# Designing a minibinder for a Clostridiaceae metal-dependent transcriptional regulator

Target, a metal-dependent transcriptional regulator from Clostridiaceae (possibly one domain of it): MHNIVDSSENYLEAIYRIKLNQQCVRSIDVANFLDLSKASVSRAMKKLKDSKLIDINNDAFIELTEEGKKIATSIYEKHMFLRQFFIKIGVDEAVADKDACKVEHVISEESFEKMKKYFNP

Starting binder: GLSEEEEREYERIAARYYRIGLEELRRQGASGEKFEVAEEFMEIFLLVAENFRSPEEFERILRSFRREMLN

The two are predicted to dock like this:
């Protein structure tokens, strides 16, 4: 059974996905995107900043660091592939998204590359 | 989450379909890498088993996966 990774990757992926559609990201945008309380997100953002995965500027805008972006983009690619895989084999879209979110954090890069080789959604 | 009894039922279903899939892969002369990928997908299905509504739905999805993977 695959282990569930901590929520840091979920937050980094969310920041990346929000940036795809808007220039500036604040903690409230992340809270709305993930349907979480502002307090929980605020604590998580401080933790990510302390870990050098994000920067927060004087206007409270969140930016991914180079390391944070590497993690976020890796997870996002896995998410999109896994979501389409589940949909193709007959899983409901809402469930497929939830399943992709669960798997994307536990699959290694090596396993992911081999899976892409043998399944093209 | 799943109860222990539900987890065991899903594991039995997955094991049966994995065994069937392995036999088909052997008949096709598939590479060892393809066996590894099939095993990884089975572990993934067990990881998300709690999101299926019933053992019958789980079995349907595993059948669909087998058709996609082996064809």
């Amino acid at each position: 059974m695959h282990n569930i990774v901590d929520s840091s990757e979920n937050y980094l992926e969310a920041i990346y996905r929000i940036k795809l559609n808007q220039q500036c990201v604040r903690s409230i945008d992340v809270a709305n995107f993930l349907d979480l309380s502002k307090a929980s997100v605020s604590r998580a953002m401080k933790k990510l900043k302390d870990s050098k995965l994000i920067d927060i500027n004087n206007d409270a805008f969140i930016e991914l660091t180079e390391e944070g972006k590497k993690i976020a983009t890796s997870i996002y690619e896995k998410h999109m592939f896994l979501r389409q895989f589940f949909i193709k084999i007959g899983v409901d879209e809402a469930v497929a998204d939830k399943d992709a979110c669960k798997v994307e954090h536990v699959i290694s890069e090596e396993s992911f590359e081999k899976m892409k080789k043998y399944f093209n959604p | 989450g799943l109860s222990e009894e539900e987890e065991r039922e899903y594991e039995r279903i997955a094991a049966r379909y994995y065994r069937i899939g392995l036999e088909e892969l052997r008949r096709q002369g598939a590479s060892g890498e393809k066996f590894e990928v099939a095993e990884e997908f089975m572990e993934i299905f067990l990881l998300v088993a709690e999101n299926f509504r019933s053992p019958e739905e789980f079995e349907r999805i595993l059948r669909s996966f087998r058709r996609e993977m082996l064809n």

Nothing here is measured in an assay; all structures and effects on binding are model predictions.

## 1. V37->T

Binder V37, in helix 2, packs against target K114, M115 and Y118. With threonine there, predicted affinity is much lower, and the parent sequence stays. The variant has no reliable pose. Threonine is close to valine in shape, so the likely problem is a hydroxyl in a nonpolar contact.

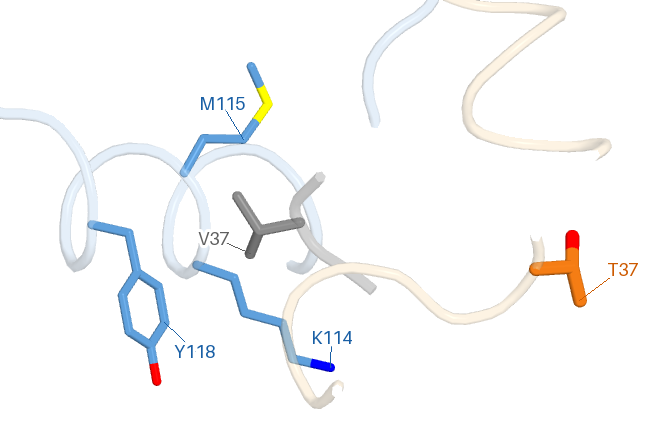
V37->T laid onto the parent pose beside K114, M115 and Y118, with the old side chain gray, the new one orange and target residues blue. Throughout, dashed lines are the polar contacts of just the one model drawn; the description keeps to bonds found in a majority of the models.

## 2. N51->E

Further along helix 2, N51 rests on target K98 and hydrogen-bonds to D99. Glutamate brings a large predicted loss and is dropped. The binder's placement becomes uncertain. The longer acidic side chain may hold its charge awkwardly near D99.

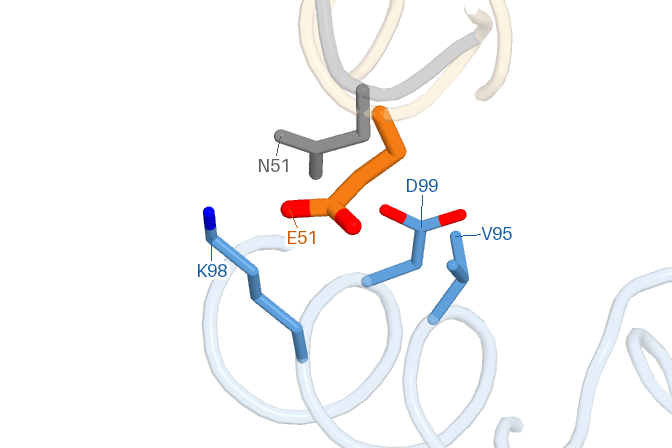
N51->E superimposed on the parent pose, with target V95, K98 and D99.

## 3. E43->L, V48->L, R53->K

V48 in helix 2 touches target D99, while E43 and the loop residue R53 have no steady target contact. The combination is computed to be unfavorable and is not kept. No dependable pose emerges. Crowding by the larger L48 is plausible, but the changes cannot be separated.

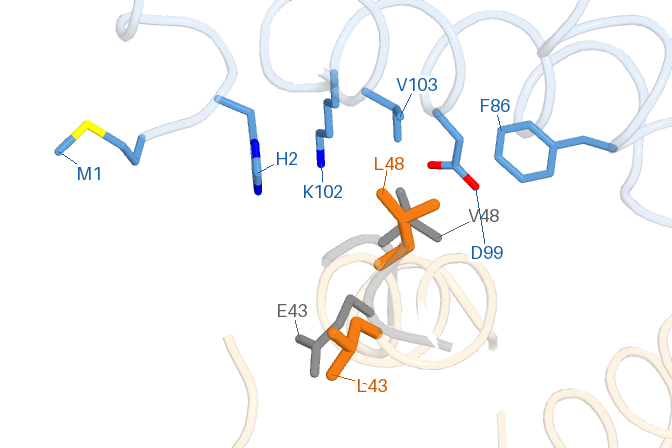
V48->L and E43->L near target M1, H2, F86, D99, K102 and V103.

## 4. S64->N

S64, in helix 3, packs on target I89 and hydrogen-bonds to its backbone. Predicted affinity is higher with asparagine, and this variant becomes the parent sequence. N64 keeps both interactions, and binder R60 gains a hydrogen bond to the backbone of target G90. The slightly longer side chain may seat helix 3 better against the end of the target helix.

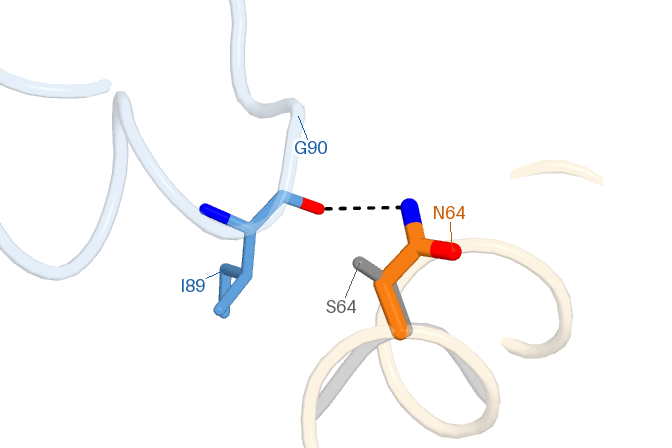
S64->N beside target I89 and G90.

## 5. N64->H

Histidine replaces the asparagine that contacts the side chain and backbone of target I89. The result is a large predicted loss, so N64 remains. The complex is no longer modelled with confidence. A rigid ring may be too bulky this close to the target backbone.

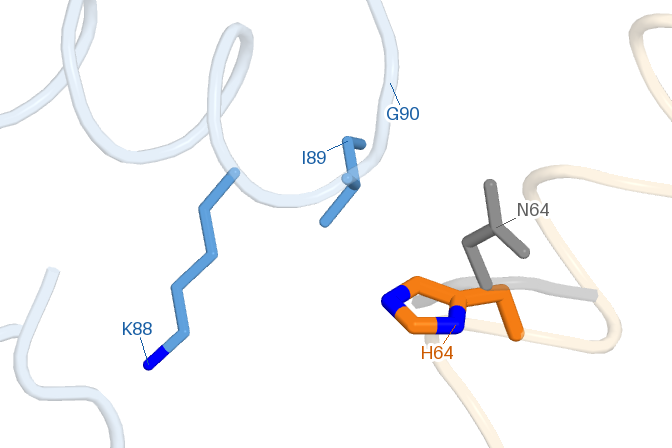
N64->H with target K88, I89 and G90.

## 6. E33->N

E33, early in helix 2, lies against target K114 and Y118, forms a salt bridge with K117 and hydrogen-bonds to Y118. Asparagine is computed to be strongly unfavorable and is discarded. No clear pose results. Being shorter and neutral, it cannot form the salt bridge and probably falls short of the other partners.

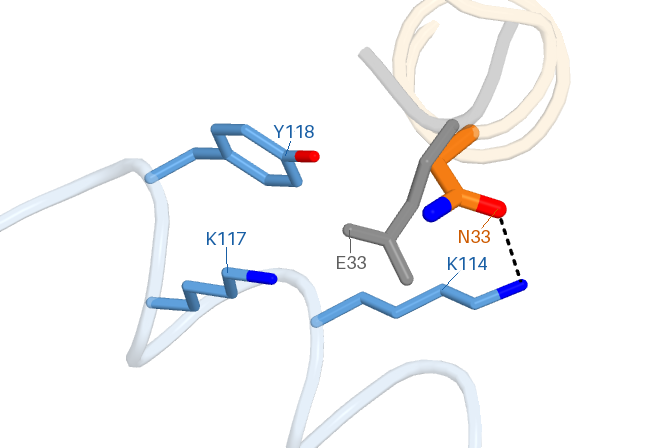
E33->N near target K114, K117 and Y118.

## 7. F41->L

The ring of F41, in the middle of helix 2, packs against target F85, M115 and F119. Leucine gives lower predicted affinity, and F41 stays.

L41 reaches the same partners, but the surroundings shift. Binder F65 gains contact with target I89, while binder I44 loses M115 and E68 loses F119. A smaller, nonaromatic side chain probably fills this hydrophobic patch less well.

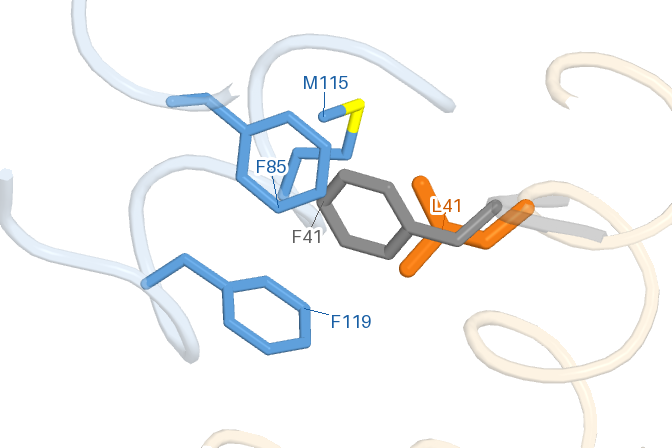
F41->L among target F85, M115 and F119.

## 8. E7->R, N51->D

E7, in helix 1, has no steady target contact, and N51 touches target K98 and D99. Together the changes give a predicted gain, and both enter the parent sequence.

R7 also stays clear of the target. D51 packs on K98 and D99 and forms salt bridges with K98 and K102, while binder L47 loses its packing and backbone hydrogen bond to K102. The salt bridges may outweigh the nearby like charge of D99, although a contribution from R7 cannot be excluded. Since glutamate here gave a large predicted loss, length seems to matter as well as charge.

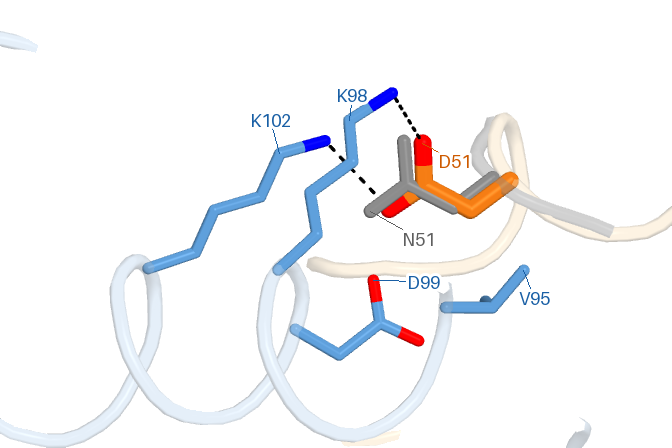
N51->D with target V95, K98, D99 and K102.

## 9. L47->P

L47 sits within helix 2 and now packs on target V103. Predicted affinity is far lower with proline, which is rejected. The pose becomes unreliable. Proline lacks a backbone NH and probably distorts the helix that carries most of the interface.

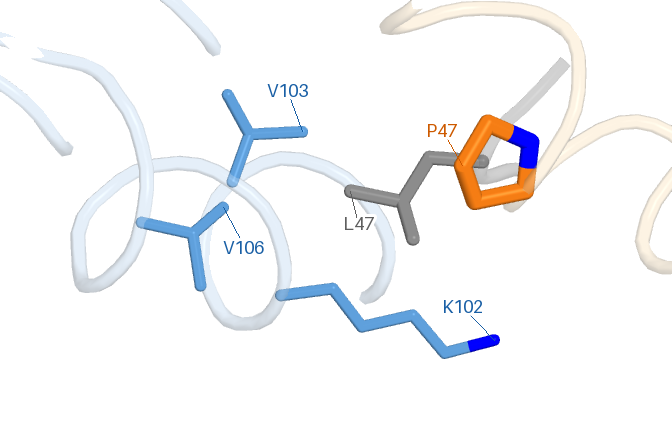
L47->P near target K102, V103 and V106.

## 10. M69->F

Near the end of helix 3, M69 only grazes target Y118. Phenylalanine is computed to be favorable and joins the parent sequence. F69 lightly touches Y118 and F119, while binder E68 loses its packing on K88. A ring may suit this aromatic edge, but such slight contacts do not fully explain the result.

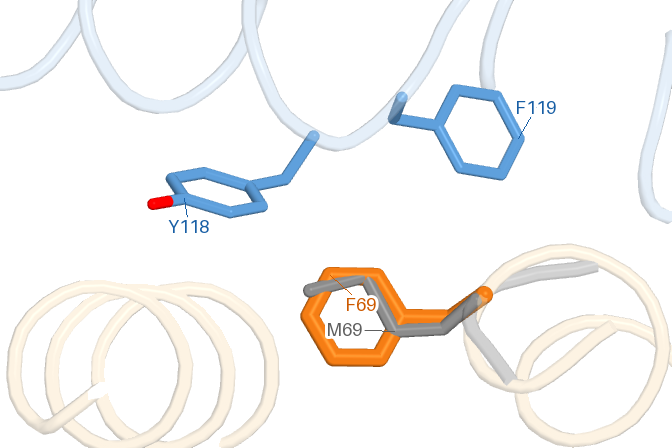
M69->F beside target Y118 and F119.

## 11. I44->K, I61->L

I44 in helix 2 packs against target F86, V103 and M115, and I61 in helix 3 against I89, G90 and V91. A large predicted loss follows, and neither change is kept. The binder finds no well-defined position. Burying lysine's charge among nonpolar residues is the likelier cause, though leucine's different branching could contribute.

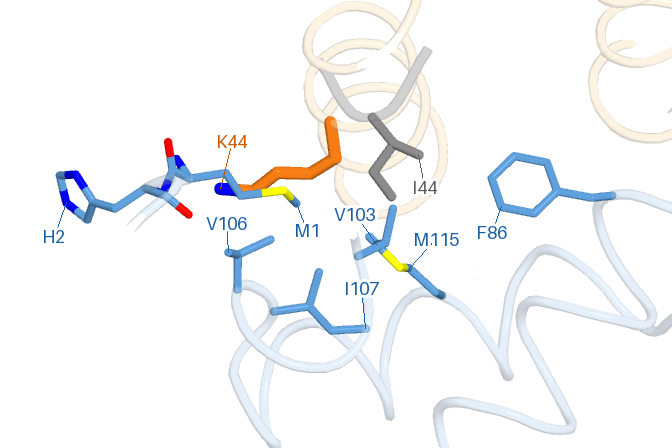
I44->K laid onto the parent pose, with target M1, H2, F86, V103, V106, I107 and M115.

## 12. L22->V, E40->D, A49->L

E40 in helix 2 hydrogen-bonds to target S111 and packs on M115. Neither L22 in helix 1 nor A49 in helix 2 steadily contacts the target. Predicted affinity is higher, and all three changes pass into the parent sequence.

D40 gives up the S111 bond and packs on M1 and M115, while V22 and L49 remain off the interface. Binder E68 regains target K88, but L47 loses V103 and F52 loses its packing on V91. These contacts offer no clear explanation, and no single change can be credited.

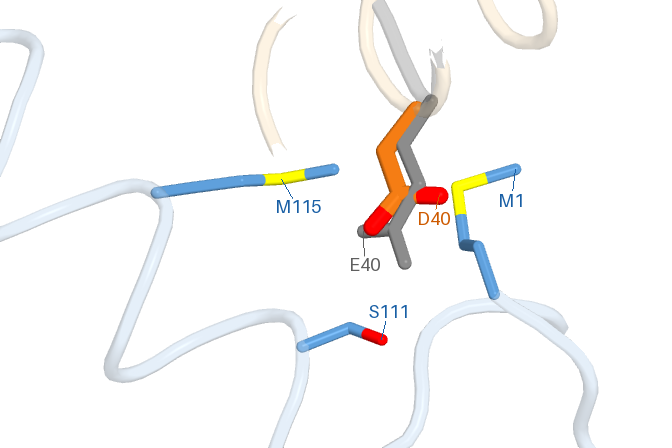
E40->D with target M1, S111 and M115.

## 13. F52->V

F52, in the loop after helix 2, only brushes target V91. Valine is computed to be strongly unfavorable, so F52 is retained. No trustworthy pose remains. So faint a contact cannot account for this; the ring may instead support the binder's own fold.

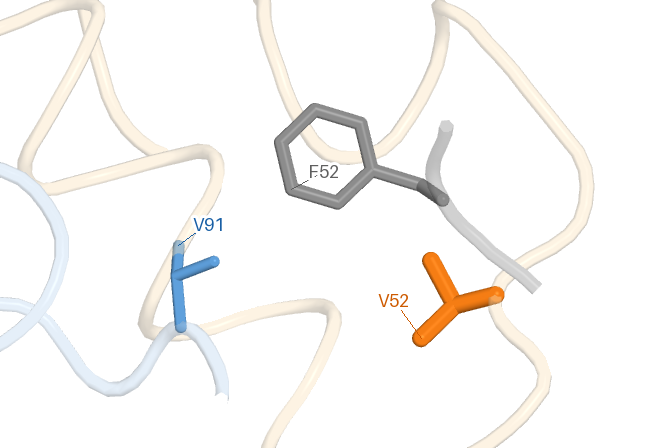
F52->V superimposed on the parent pose near target V91.

## 14. E33->A, F45->D, I61->V

E33 engages target K114, K117 and Y118. F45 in helix 2 packs on F85 and I89, and I61 covers I89, G90 and V91. Predicted affinity is much lower, leaving the parent sequence unchanged. The variant has no settled pose. It removes a salt bridge, puts a charge against a hydrophobic patch and shortens a packing side chain, any of which could contribute.

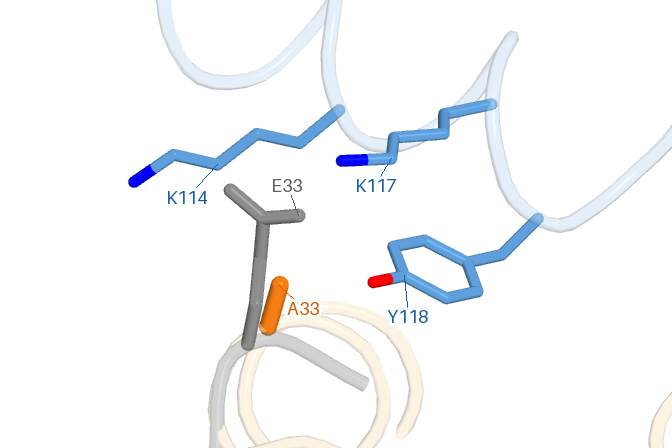
E33->A laid onto the parent pose, with target K114, K117 and Y118.

## 15. K34->E, F45->E

K34 in helix 2 lies against target Y118, and F45 against F85 and I89. The paired glutamates produce a large predicted loss and are set aside. Binder placement is again uncertain. An acid probably suits the nonpolar partners of position 45 poorly, but the charge reversal at 34 may also matter.

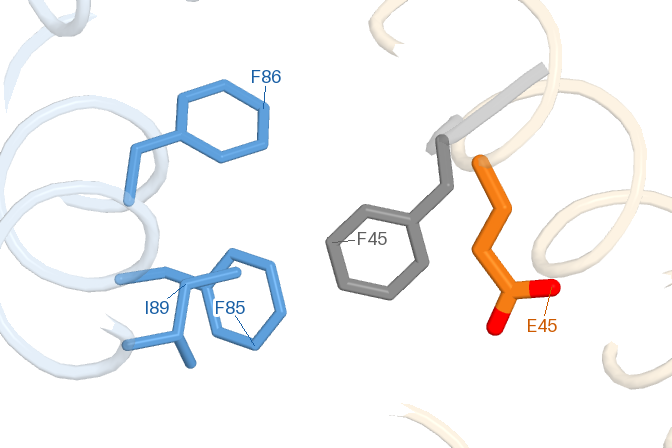
F45->E near target F85, F86 and I89.

## 16. F45->L, D51->N, N64->S

F45 packs on target F85 and I89, D51 pairs with K98 and K102, and N64 bonds to the I89 backbone. This set is computed to be highly unfavorable and is not adopted. It yields no reliable pose. Positions 51 and 64 revert to their starting residues, plausibly undoing earlier predicted gains, and leucine may underfill the space left by F45.

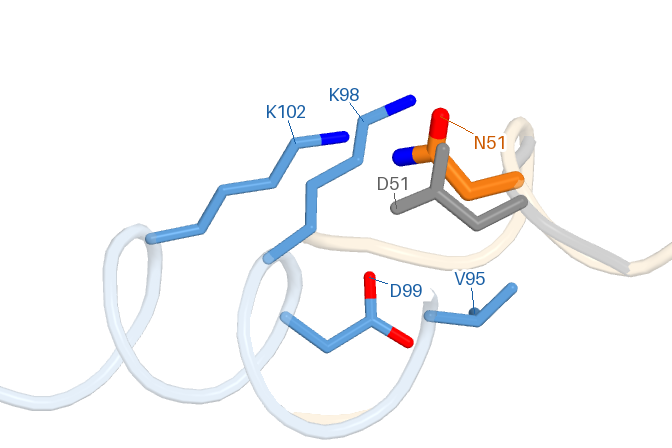
D51->N superimposed on the parent pose, with target V95, K98, D99 and K102.

## 17. S31->A, K34->Y

S31, in the loop before helix 2, hydrogen-bonds to target Y118, and K34 packs on the same residue. Predicted affinity is far lower, and the parent sequence stands. The binding mode is unresolved. Alanine cannot supply serine's side-chain hydrogen bond, and tyrosine may crowd Y118; their separate effects are unknown.

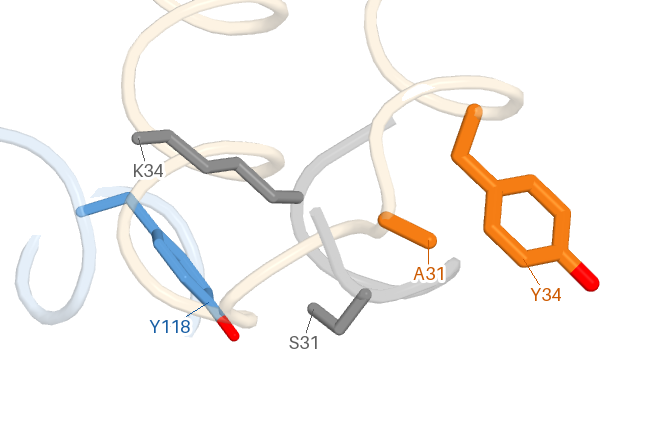
K34->Y and S31->A laid onto the parent pose around target Y118.

## 18. D40->L, N64->A

D40 packs on target M1 and M115, while N64 packs on I89 and bonds to its backbone. Predicted affinity is essentially unchanged, and the parent sequence is kept. L40 packs on S111 and M115, and A64 still touches I89 without the hydrogen bond. Either both changes are tolerated or their effects cancel.

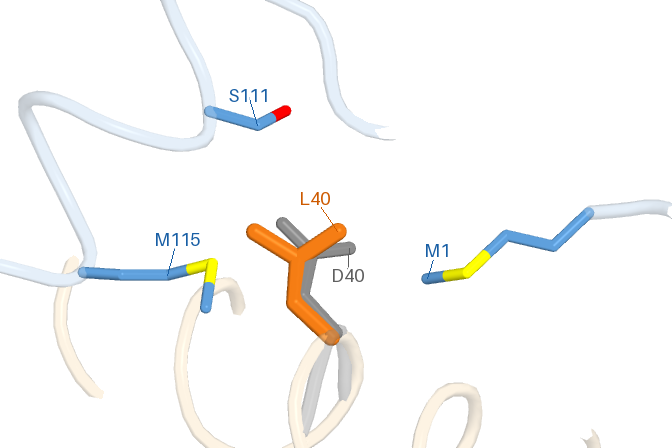
D40->L with target M1, S111 and M115.

## The final design

The best design is variant 12, which carries E7->R, L22->V, E40->D, A49->L, N51->D, S64->N and M69->F. Its predicted affinity is much higher than the starting binder's, and its interface is modelled with confidence.

Final binder: GLSEEERREYERIAARYYRIGVEELRRQGASGEKFEVAEDFMEIFLLVLEDFRSPEEFERILRNFRREFLN

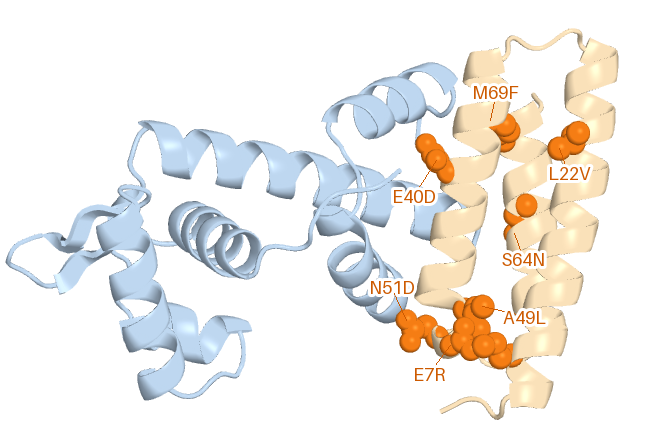
The whole final complex, with the target pale blue, the binder pale orange and side chains that differ from the start as orange spheres.

## What this target wants from a binder

The predictions favor a nonpolar center built from binder helices 2 and 3. V37, F41, I44, F45, V48, I61 and F65 cover a target surface that includes F85, F86, I89, V103, M115 and F119. Valine is preferred to threonine at 37, and phenylalanine to leucine at 41. The evidence for 44, 45, 48 and 61 comes only from combined changes.

At the rim, the predictions favor side chains of the right reach. Binder E33 pairs with target K117 and joins S31 and K34 around Y118, where F69 also packs. The short acid D51 fits between target K98 and K102, and N64 meets the I89 backbone, although that hydrogen bond may be dispensable. Position 40 appears more permissive.

The predictions argue against polar or charged groups in the center, proline within helix 2, glutamate at 51 and histidine at 64. They also favor keeping F52, despite its minimal contact with the target.